The target was a DUF2753 family protein from Gammaproteobacteria, possibly a single domain of it. Its site was a mostly helical surface, where hydrophobic side chains lay among charged ones.

Target sequence: MDRINNEMTLQQPRYKNDYLNNSERFYRETIYHLEKKLAVQPKCLDSLYDWIASYHELAVIYEQKEDVLMAQKCLLIPHQSMLYMALNFKDDKEWEQVALSAINLTLPKLMAFAEVHPPCEQCMQELNSQLALIENNKKRHH

Starting minibinder, 91 residues: NEEEKKKEKIRPFKFKMVLIVRRLALEYDEIVEEYGITEEEFIELLKEAFEKEIEDDDEDDDVKEEMKEIFEEGMERLEALIEQYREMQKQ

Predicted complex (target, then binder):
Amino acid sequence: MDRINNEMTLQQPRYKNDYLNNSERFYRETIYHLEKKLAVQPKCLDSLYDWIASYHELAVIYEQKEDVLMAQKCLLIPHQSMLYMALNFKDDKEWEQVALSAINLTLPKLMAFAEVHPPCEQCMQELNSQLALIENNKKRHH
Amino acid sequence: NEEEKKKEKIRPFKFKMVLIVRRLALEYDEIVEEYGITEEEFIELLKEAFEKEIEDDDEDDDVKEEMKEIFEEGMERLEALIEQYREMQKQ
């Protein structure tokens, strides 16, 4: 027991990096395949939420690798995609509503990340502007 | 009807561009380092690939023209995202 634990502890940094690299590859491949599926079936909600979740898991992986910038990018991508969809697909109310519902998942992750890893001043102003825009849209929907 | 058929072609392409542009911006540094190209060369390769794909497509000309507009908007957004990420790396 103790000899096995000591061996694993001695190799922990290398073992952890292999796990993180394998997990990164898995989620990058998962995102790629989900994007191909969404390009054909864009209203497949299970795939859309899996795509968001995969980016969020990739962000956790990059945060554990101490790559804060890549982690931030992985949180921004699904959020900015859903924000763009909500603002630019208004002729399809189903898409607009899906995007607004998805933003309830993406925005809290960004805000929580920003508390731990404060972004630049310009990046923070952009997040606050997006929050204000989303709250105005919620008031119109009640 | 013809209008709904066009929307069924355009919306998936527009959504595809939203997803791909942001993933390409994430992967940009790895791609240009692997191929040893500049930003301008990368964007030009994407434009050439799209133009070949659209020329081989048998869709109506008005659908193709709207896809070209969406693609051009996507490339402008890609360039803006690359610049945004470059600025983030300086900090």
């Amino acid at each position: 027991m103790d000899r096995i634990n000591n061996e694993m502890t001695l190799q922990q940094p290398r073992y952890k990096n292999d796990y993180l690299n394998n997990s990164e590859r898995f989620y990058r491949e998962t995102i790629y395949h989900l994007e191909k599926k969404l390009a054909v079936q864009p209203k497949c909600l299970d795939s859309l939420y899996d795509w968001i979740a995969s980016y969020h898991e990739l962000a956790v992986i990059y945060e554990q690798k101490e790559d804060v910038l890549m982690a931030q990018k992985c949180l921004l991508i699904p959020h900015q995609s859903m924000l763009y969809m909500a603002l630019n697909f208004k002729d399809d109310k189903e898409w607009e509503q899906v995007a607004l519902s998805a933003i309830n998942l993406t925005l809290p992750k960004l805000m929580a990340f920003a508390e731990v890893h404060p972004p630049c001043e310009q990046c923070m102003q952009e997040l606050n502007s997006q929050l204000a825009l989303i709250e105005n849209n919620k008031k119109r929907h009640h | 009807n013809e209008e709904e058929k066009k929307k069924e072609k355009i919306r998936p392409f527009k959504f595809k561009m939203v997803l791909i542009v942001r993933r390409l911006a994430l992967e940009y540094d790895e791609i240009v380092e692997e191929y040893g190209i500049t930003e301008e060369e990368f964007i030009e390769l994407l434009k050439e690939a799209f133009e070949k794909e659209i020329e081989d497509d048998d869709e109506d000309d008005d659908v193709k023209e709207e896809m070209k507009e969406i693609f051009e908007e996507g490339m402008e957004r890609l360039e803006a995202l690359i610049e945004q990420y470059r600025e983030m790396q300086k900090q």

Binder helix 1 ran along the site, from target P42 and W95 at one end to M70 and R28 at the other, while helix 3 met target L69, Q72 and K73. All structures and binding effects here were computed, and none of these binders was made or assayed. Each step changed the best binder so far, called the reference, and was compared with it.

The first step made L26F and E30I in helix 1. L26 lay against target M70, K73, C74 and I77, while E30 formed a salt bridge with target R28 near the like-charged E24. Where both changes were made, predicted affinity was roughly preserved, and the reference stayed. F26 additionally reached target L58, I30 only grazed R28, and binder E27 took up the salt bridge, perhaps compensating.

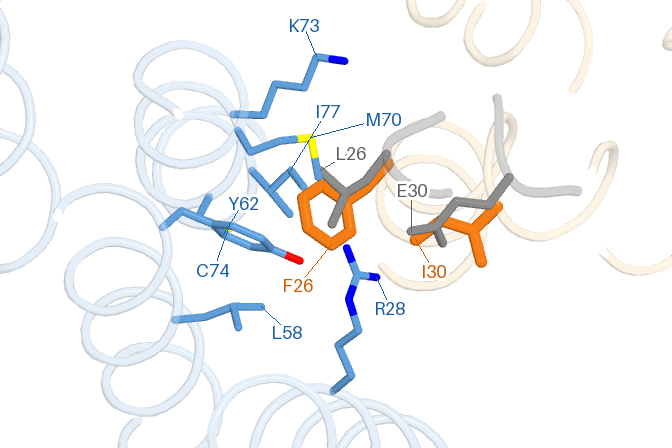
L26F and E30I near target R28, L58, M70 and I77, with old side chains gray, new ones orange and target residues blue. In every panel, a dashed line is a polar contact in that particular model; some don't hold up in repeat predictions, and the text doesn't count them.

Next came F15S in helix 1, where the phenylalanine sat among target L38, P42, M85, F89 and W95. Relative to the reference, predicted binding deteriorated sharply. The variant could not be placed reliably on the target. A small polar serine probably could not replace a ring covering so much hydrophobic surface.

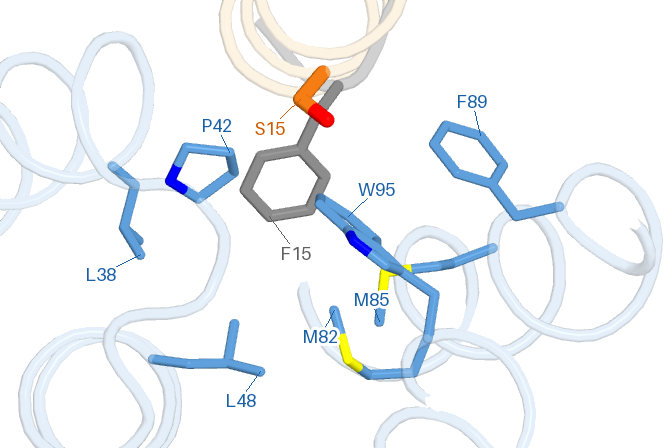
F15S, laid onto the earlier design's pose, near target L38, P42, M85, F89 and W95.

R22Y in helix 1 was paired with Q89M in helix 3. R22 rested on target I77 and Q80, and Q89 on target L69. The modelled outcome was a complex of about the same stability, so neither was kept. Both new residues retained those partners, Y22 added target S81, and hydrogen bonds appeared from binder L26 and Y85 to target K73 and Q80, respectively. The extra contacts brought no evident benefit.

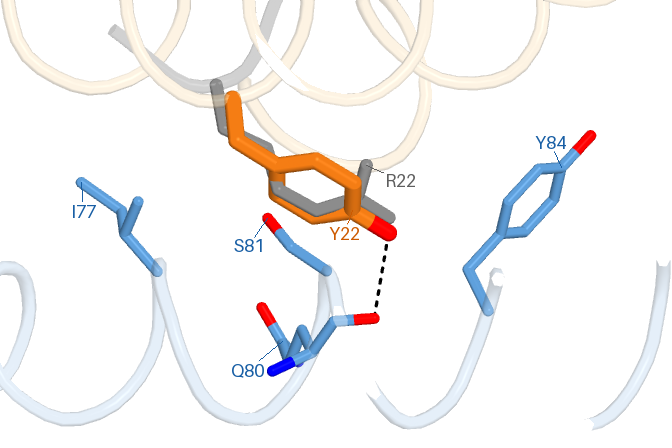
R22Y beside target I77, Q80, S81 and Y84.

R11K changed a helix 1 arginine that formed salt bridges with target D91 and D92. With lysine there, affinity was predicted to rise greatly, and this became the reference. K11 kept the bridge to D92 and leaned on target W95. Its flexible chain may have fitted against the ring while still delivering a positive charge.

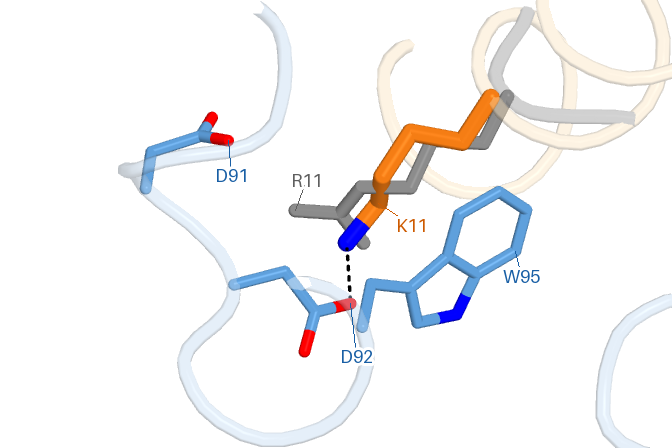
R11K beside target D91, D92 and W95.

Y85L changed a helix 3 tyrosine that lay against target K73. Where leucine was introduced, computed affinity dropped steeply, and no dependable binding arrangement emerged. The broad ring may have offered the lysine's hydrocarbon stem a surface that a shorter, branched side chain could not.

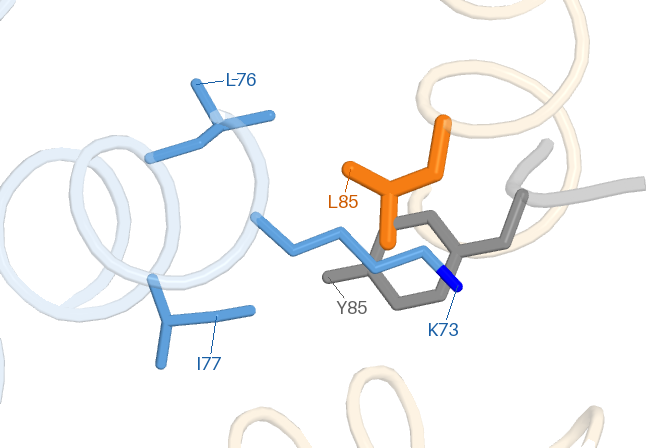
Y85L near target K73, L76 and I77.

R22Q replaced the arginine that now touched target I77, Q80 and S81. Against the reference, predicted binding worsened greatly. Q22 held only I77, and binder K11 and P12 lost their packing on target W95 and P42. New polar contacts to target N88 and K73 did not make up the difference. Glutamine may have been too short to bridge this part of the interface.

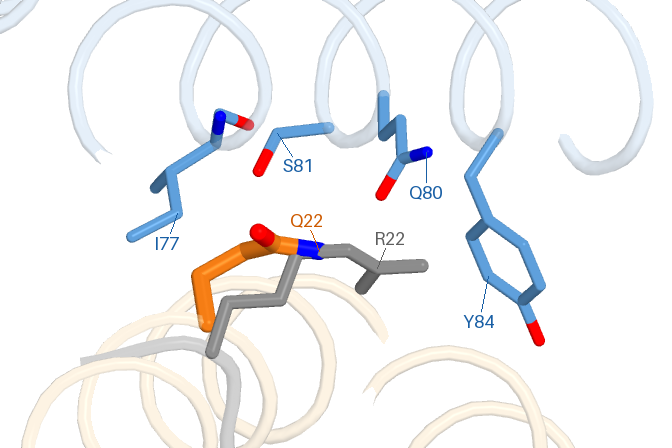
R22Q beside target I77, Q80, S81 and Y84.

The next step combined L19M and Q89F. L19, midway along helix 1, nestled against target E35, L38 and W51, and Q89 touched target L69. The computed outcome was a strongly destabilized complex. M19 kept the same partners and F89 added target Q72, while binder K11 left target W95. These contacts did little to explain so large a loss, and neither change could be blamed alone.

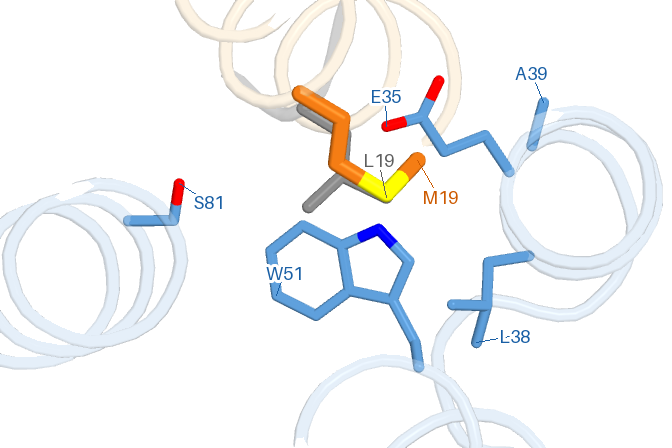
L19M among target E35, L38, A39 and W51.

P12E and E87K came together. P12, in helix 1, touched target P42, whereas E87, in helix 3, had no lasting target contact. With both in place, affinity was expected to rise, and the pair joined K11 in the reference. E12 still met P42, K87 had no steady partner, and binder E8 gained a salt bridge to target K43, although K11 came off target W95. Proline lacks the backbone hydrogen that helices use for bonding, so its removal may have steadied helix 1, but the changes were not separated.

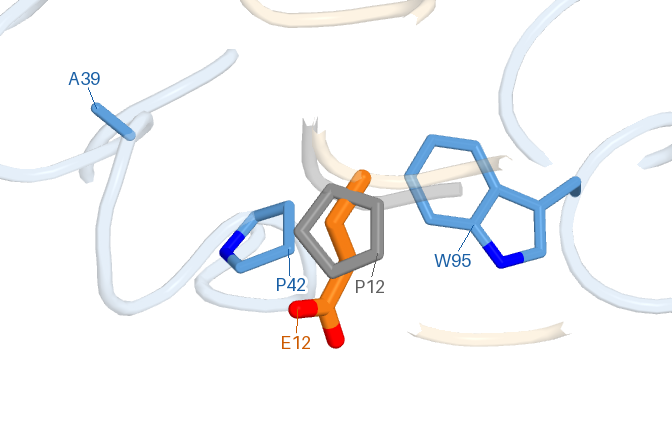
P12E near target A39, P42 and W95.

L19Y returned to the leucine lying against target E35, L38 and W51. Where tyrosine took its place, predicted affinity fell a long way. Y19 kept those neighbors and reached target M85, and polar contacts formed with target K73 and Q80. However, binder E8, E12 and R22 lost their respective contacts with target K43, P42 and Q80, suggesting that the larger ring displaced the helix.

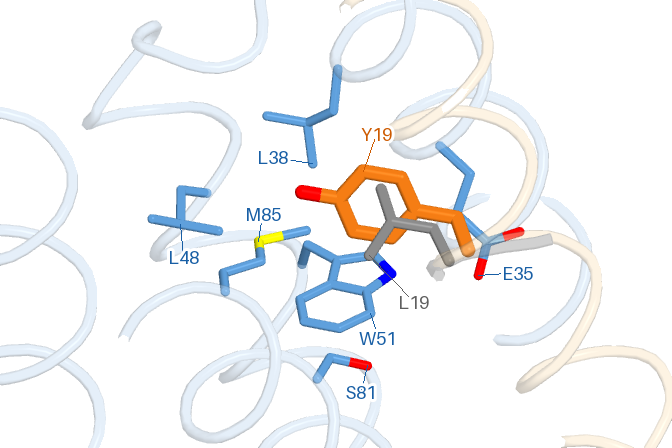
L19Y among target E35, L38, W51 and M85.

L19V put a smaller side chain in place of the same leucine. Relative to the reference, modelled binding deteriorated severely. V19 touched target E35 and W51 but missed L38, and binder R22 lost target Q80. Valine is shorter and less suited to helices. Together with the tyrosine result, this suggested a pocket that selected for size and shape as well as hydrophobicity.

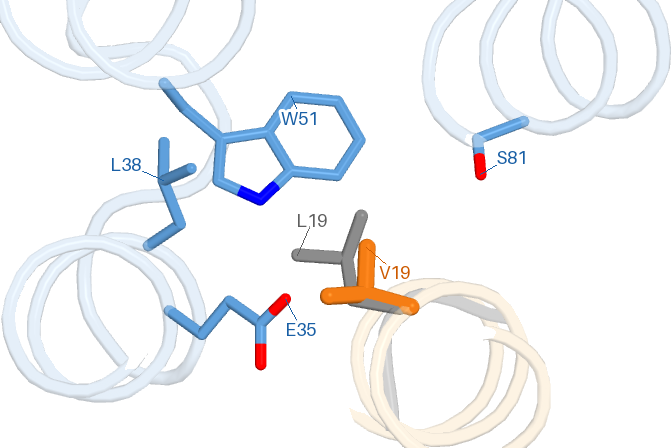
L19V among target E35, L38, W51 and S81.

E27Y changed a helix 1 glutamate that only brushed target R28. The predicted outcome was a more stable complex, and Y27 was carried into the reference. Its ring lay against target R28 and M70 and hydrogen-bonded to target Y62. Elsewhere, binder Q91 met target C120, binder E30 was no longer close to target E24, and binder R23 left target Y32. Tyrosine probably suited this mixed patch by supplying both a flat surface and a polar tip.

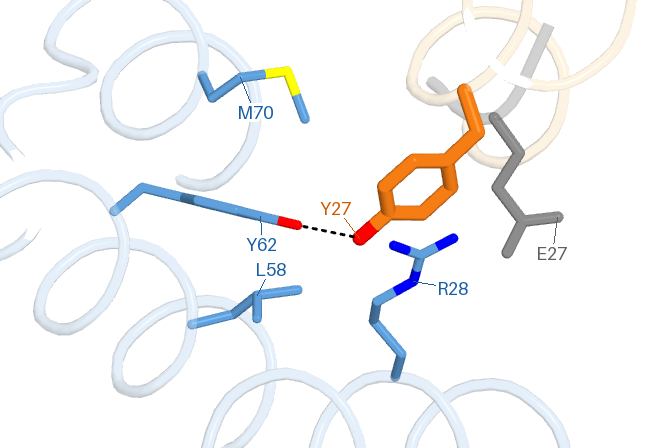
E27Y beside target R28, L58, Y62 and M70.

R22W replaced an arginine whose only steady partner in this reference was target I77. With tryptophan there, affinity was predicted to fall heavily. W22 touched target I77 and Q80, and contacts appeared elsewhere with target Y84 and N88, but binder Y27 lost its hydrogen bond to target Y62. Since tyrosine had been tolerated earlier alongside Q89M, the likely difficulty was the wider double ring shifting the helix.

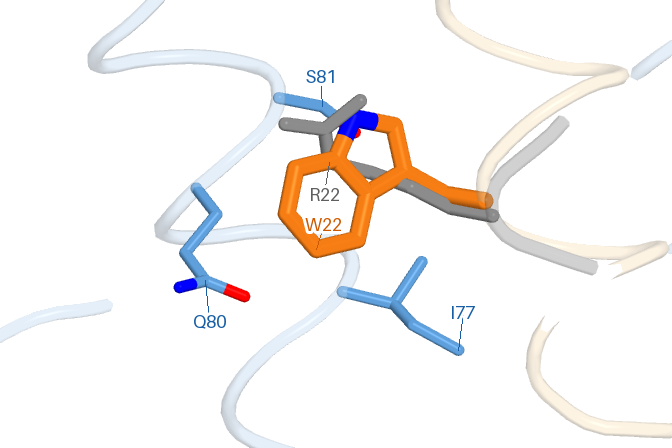
R22W beside target I77, Q80 and S81.

F15S was then made in the current reference, where the ring contacted target P42, M85 and W95. Where serine stood instead, computed affinity declined sharply. S15 retained only W95, supporting the inference that this hydrophobic patch needed a large side chain despite the gains made elsewhere.

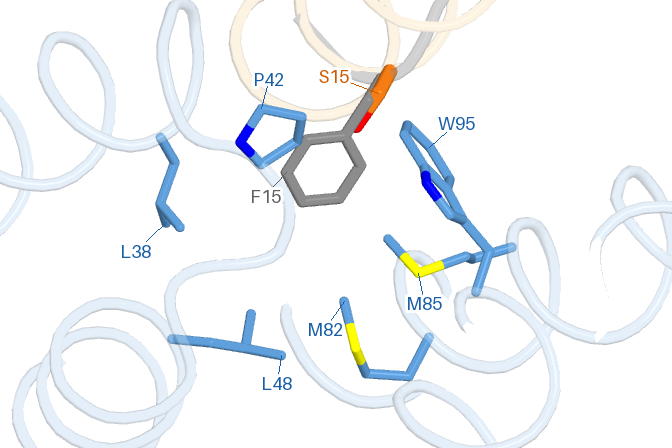
F15S near target L38, P42, M85 and W95.

Q89D changed the helix 3 glutamine resting on target L69. Compared with the reference, predicted binding persisted almost unchanged, and Q89 was retained. D89 kept L69 and formed a salt bridge with target K73, while binder L26 lost target C74. Salt bridges near solvent often repay little more than the cost of shedding water, which may have applied here.

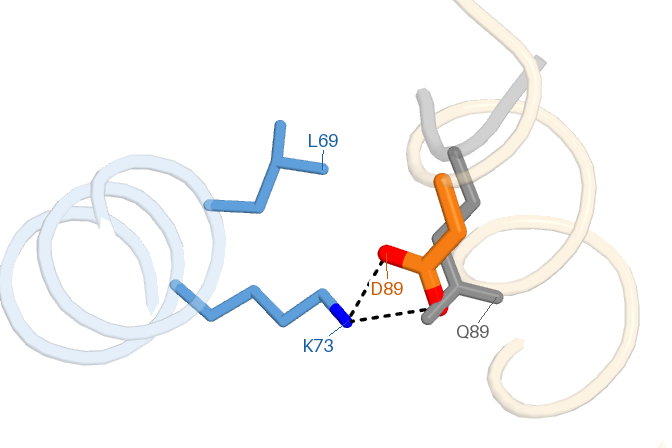
Q89D beside target L69 and K73.

Another step joined R22W with Y85F, at residues that touched target I77 and K73, respectively. The modelled outcome was a much less stable complex. F85 still lay on K73 and W22 added target Q80, but the bond from binder Y27 to target Y62 again disappeared. R22W alone had been very costly, so the value of the Y85 hydroxyl remained unresolved.

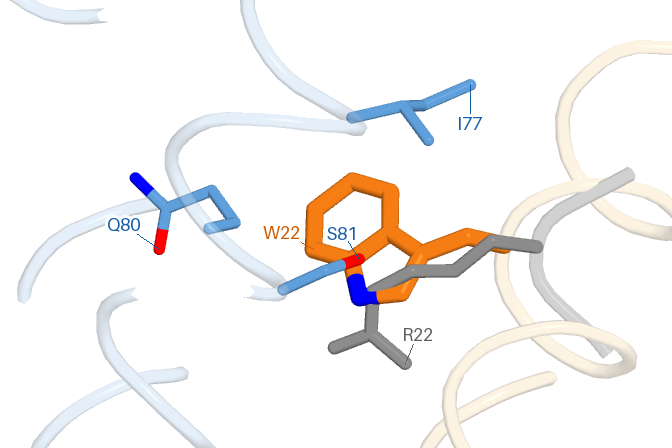
R22W near target I77, Q80 and S81.

E8D and L26K altered two distant parts of helix 1. E8 paired with target K43 near the like-charged D92, and L26 sat among target M70, K73, C74 and I77. With both changes, affinity was expected to fall steeply, and the binder's position became uncertain. Lysine may have put a charge into a largely nonpolar patch beside target K73, and aspartate may have fallen short of K43, but their effects could not be told apart.

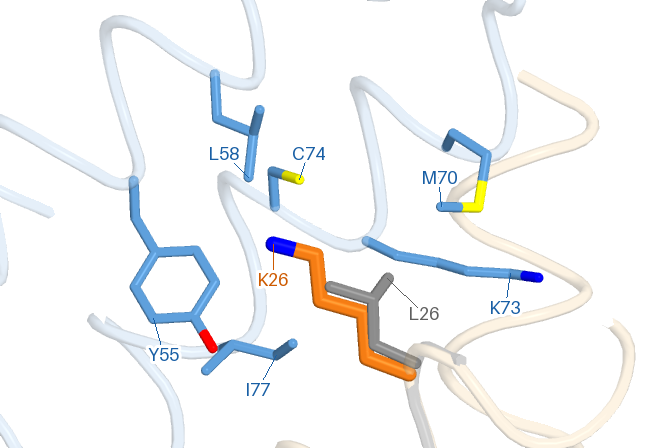
L26K, laid onto the earlier design's pose, among target M70, K73, C74 and I77.

R22W was also combined with Q91N. R22 touched target I77, and Q91, in the binder's terminal loop, touched target C120. Where these changes were made, predicted affinity dropped greatly. W22 moved from I77 to target Q80 and S81, and N91 scarcely reached C120. Contacts appeared with target Y32, Y84 and N88, yet binder Y27 lost its bond to target Y62, as in every tryptophan variant.

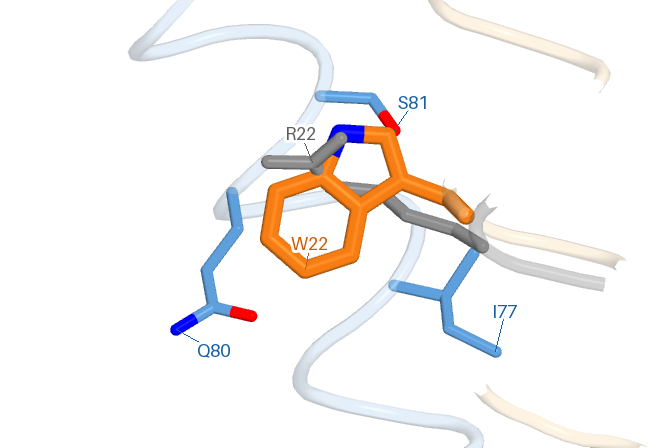
R22W with target I77, Q80 and S81.

Q91N alone shortened the glutamine that lay against target C120. Relative to the reference, computed binding held about level, and the change was not adopted. N91 again made only glancing contact. That contact therefore seemed to matter little, pointing to R22W as the cause of the preceding loss.

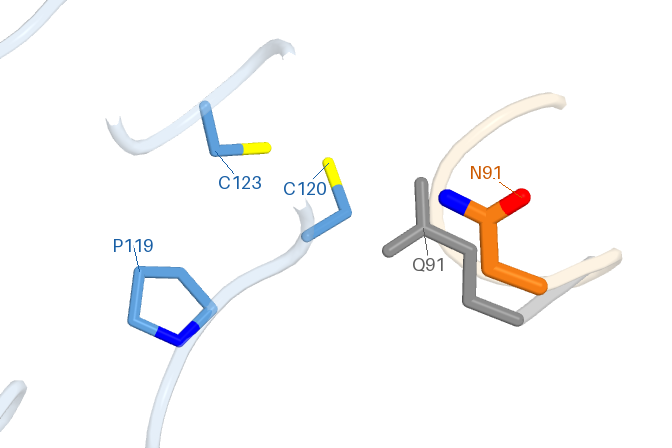
Q91N near target P119, C120 and C123.

The best design overall carried R11K, P12E, E27Y and E87K. It was predicted to bind far better than the starting binder, with a confidently modelled interface.

Final sequence: NEEEKKKEKIKEFKFKMVLIVRRLALYYDEIVEEYGITEEEFIELLKEAFEKEIEDDDEDDDVKEEMKEIFEEGMERLEALIEQYRKMQKQ

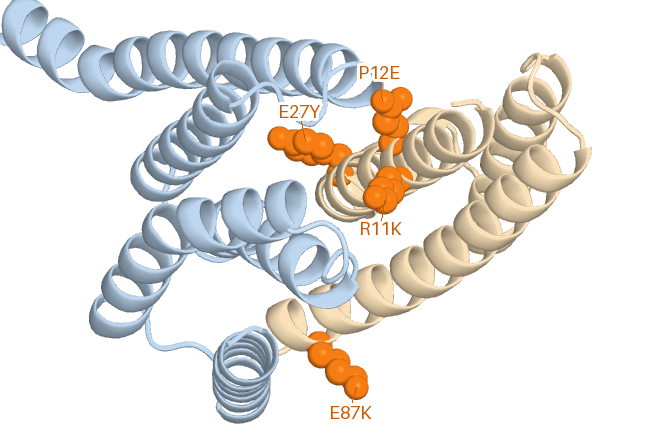
The final complex, with the target pale blue, the binder pale orange and side chains that differ from the start as orange spheres.

For this target, the predictions favored a row of well-fitted hydrophobic side chains on binder helix 1: a large ring at position 15 against target P42, M85 and W95, leucine at 19 against target L38 and W51, and probably a nonpolar residue at 26 against target M70, C74 and I77. Tyrosine at binder position 27 extended that row to target R28 and Y62, and tyrosine at 85 supported it from helix 3 against target K73. Lysine was preferred to arginine at binder position 11, although it had no steady target contact in the final model, and E12 and K87 were supported only as a pair.

The predictions disfavored serine at binder position 15, valine or tyrosine at 19, glutamine or tryptophan in place of R22, leucine at 85, and the pairs L19M with Q89F and E8D with L26K. Binder positions 89 and 91 tolerated some changes without gain. Added contacts alone were a poor guide, and the favored designs left the central hydrophobic residues in place while refining the positions around them.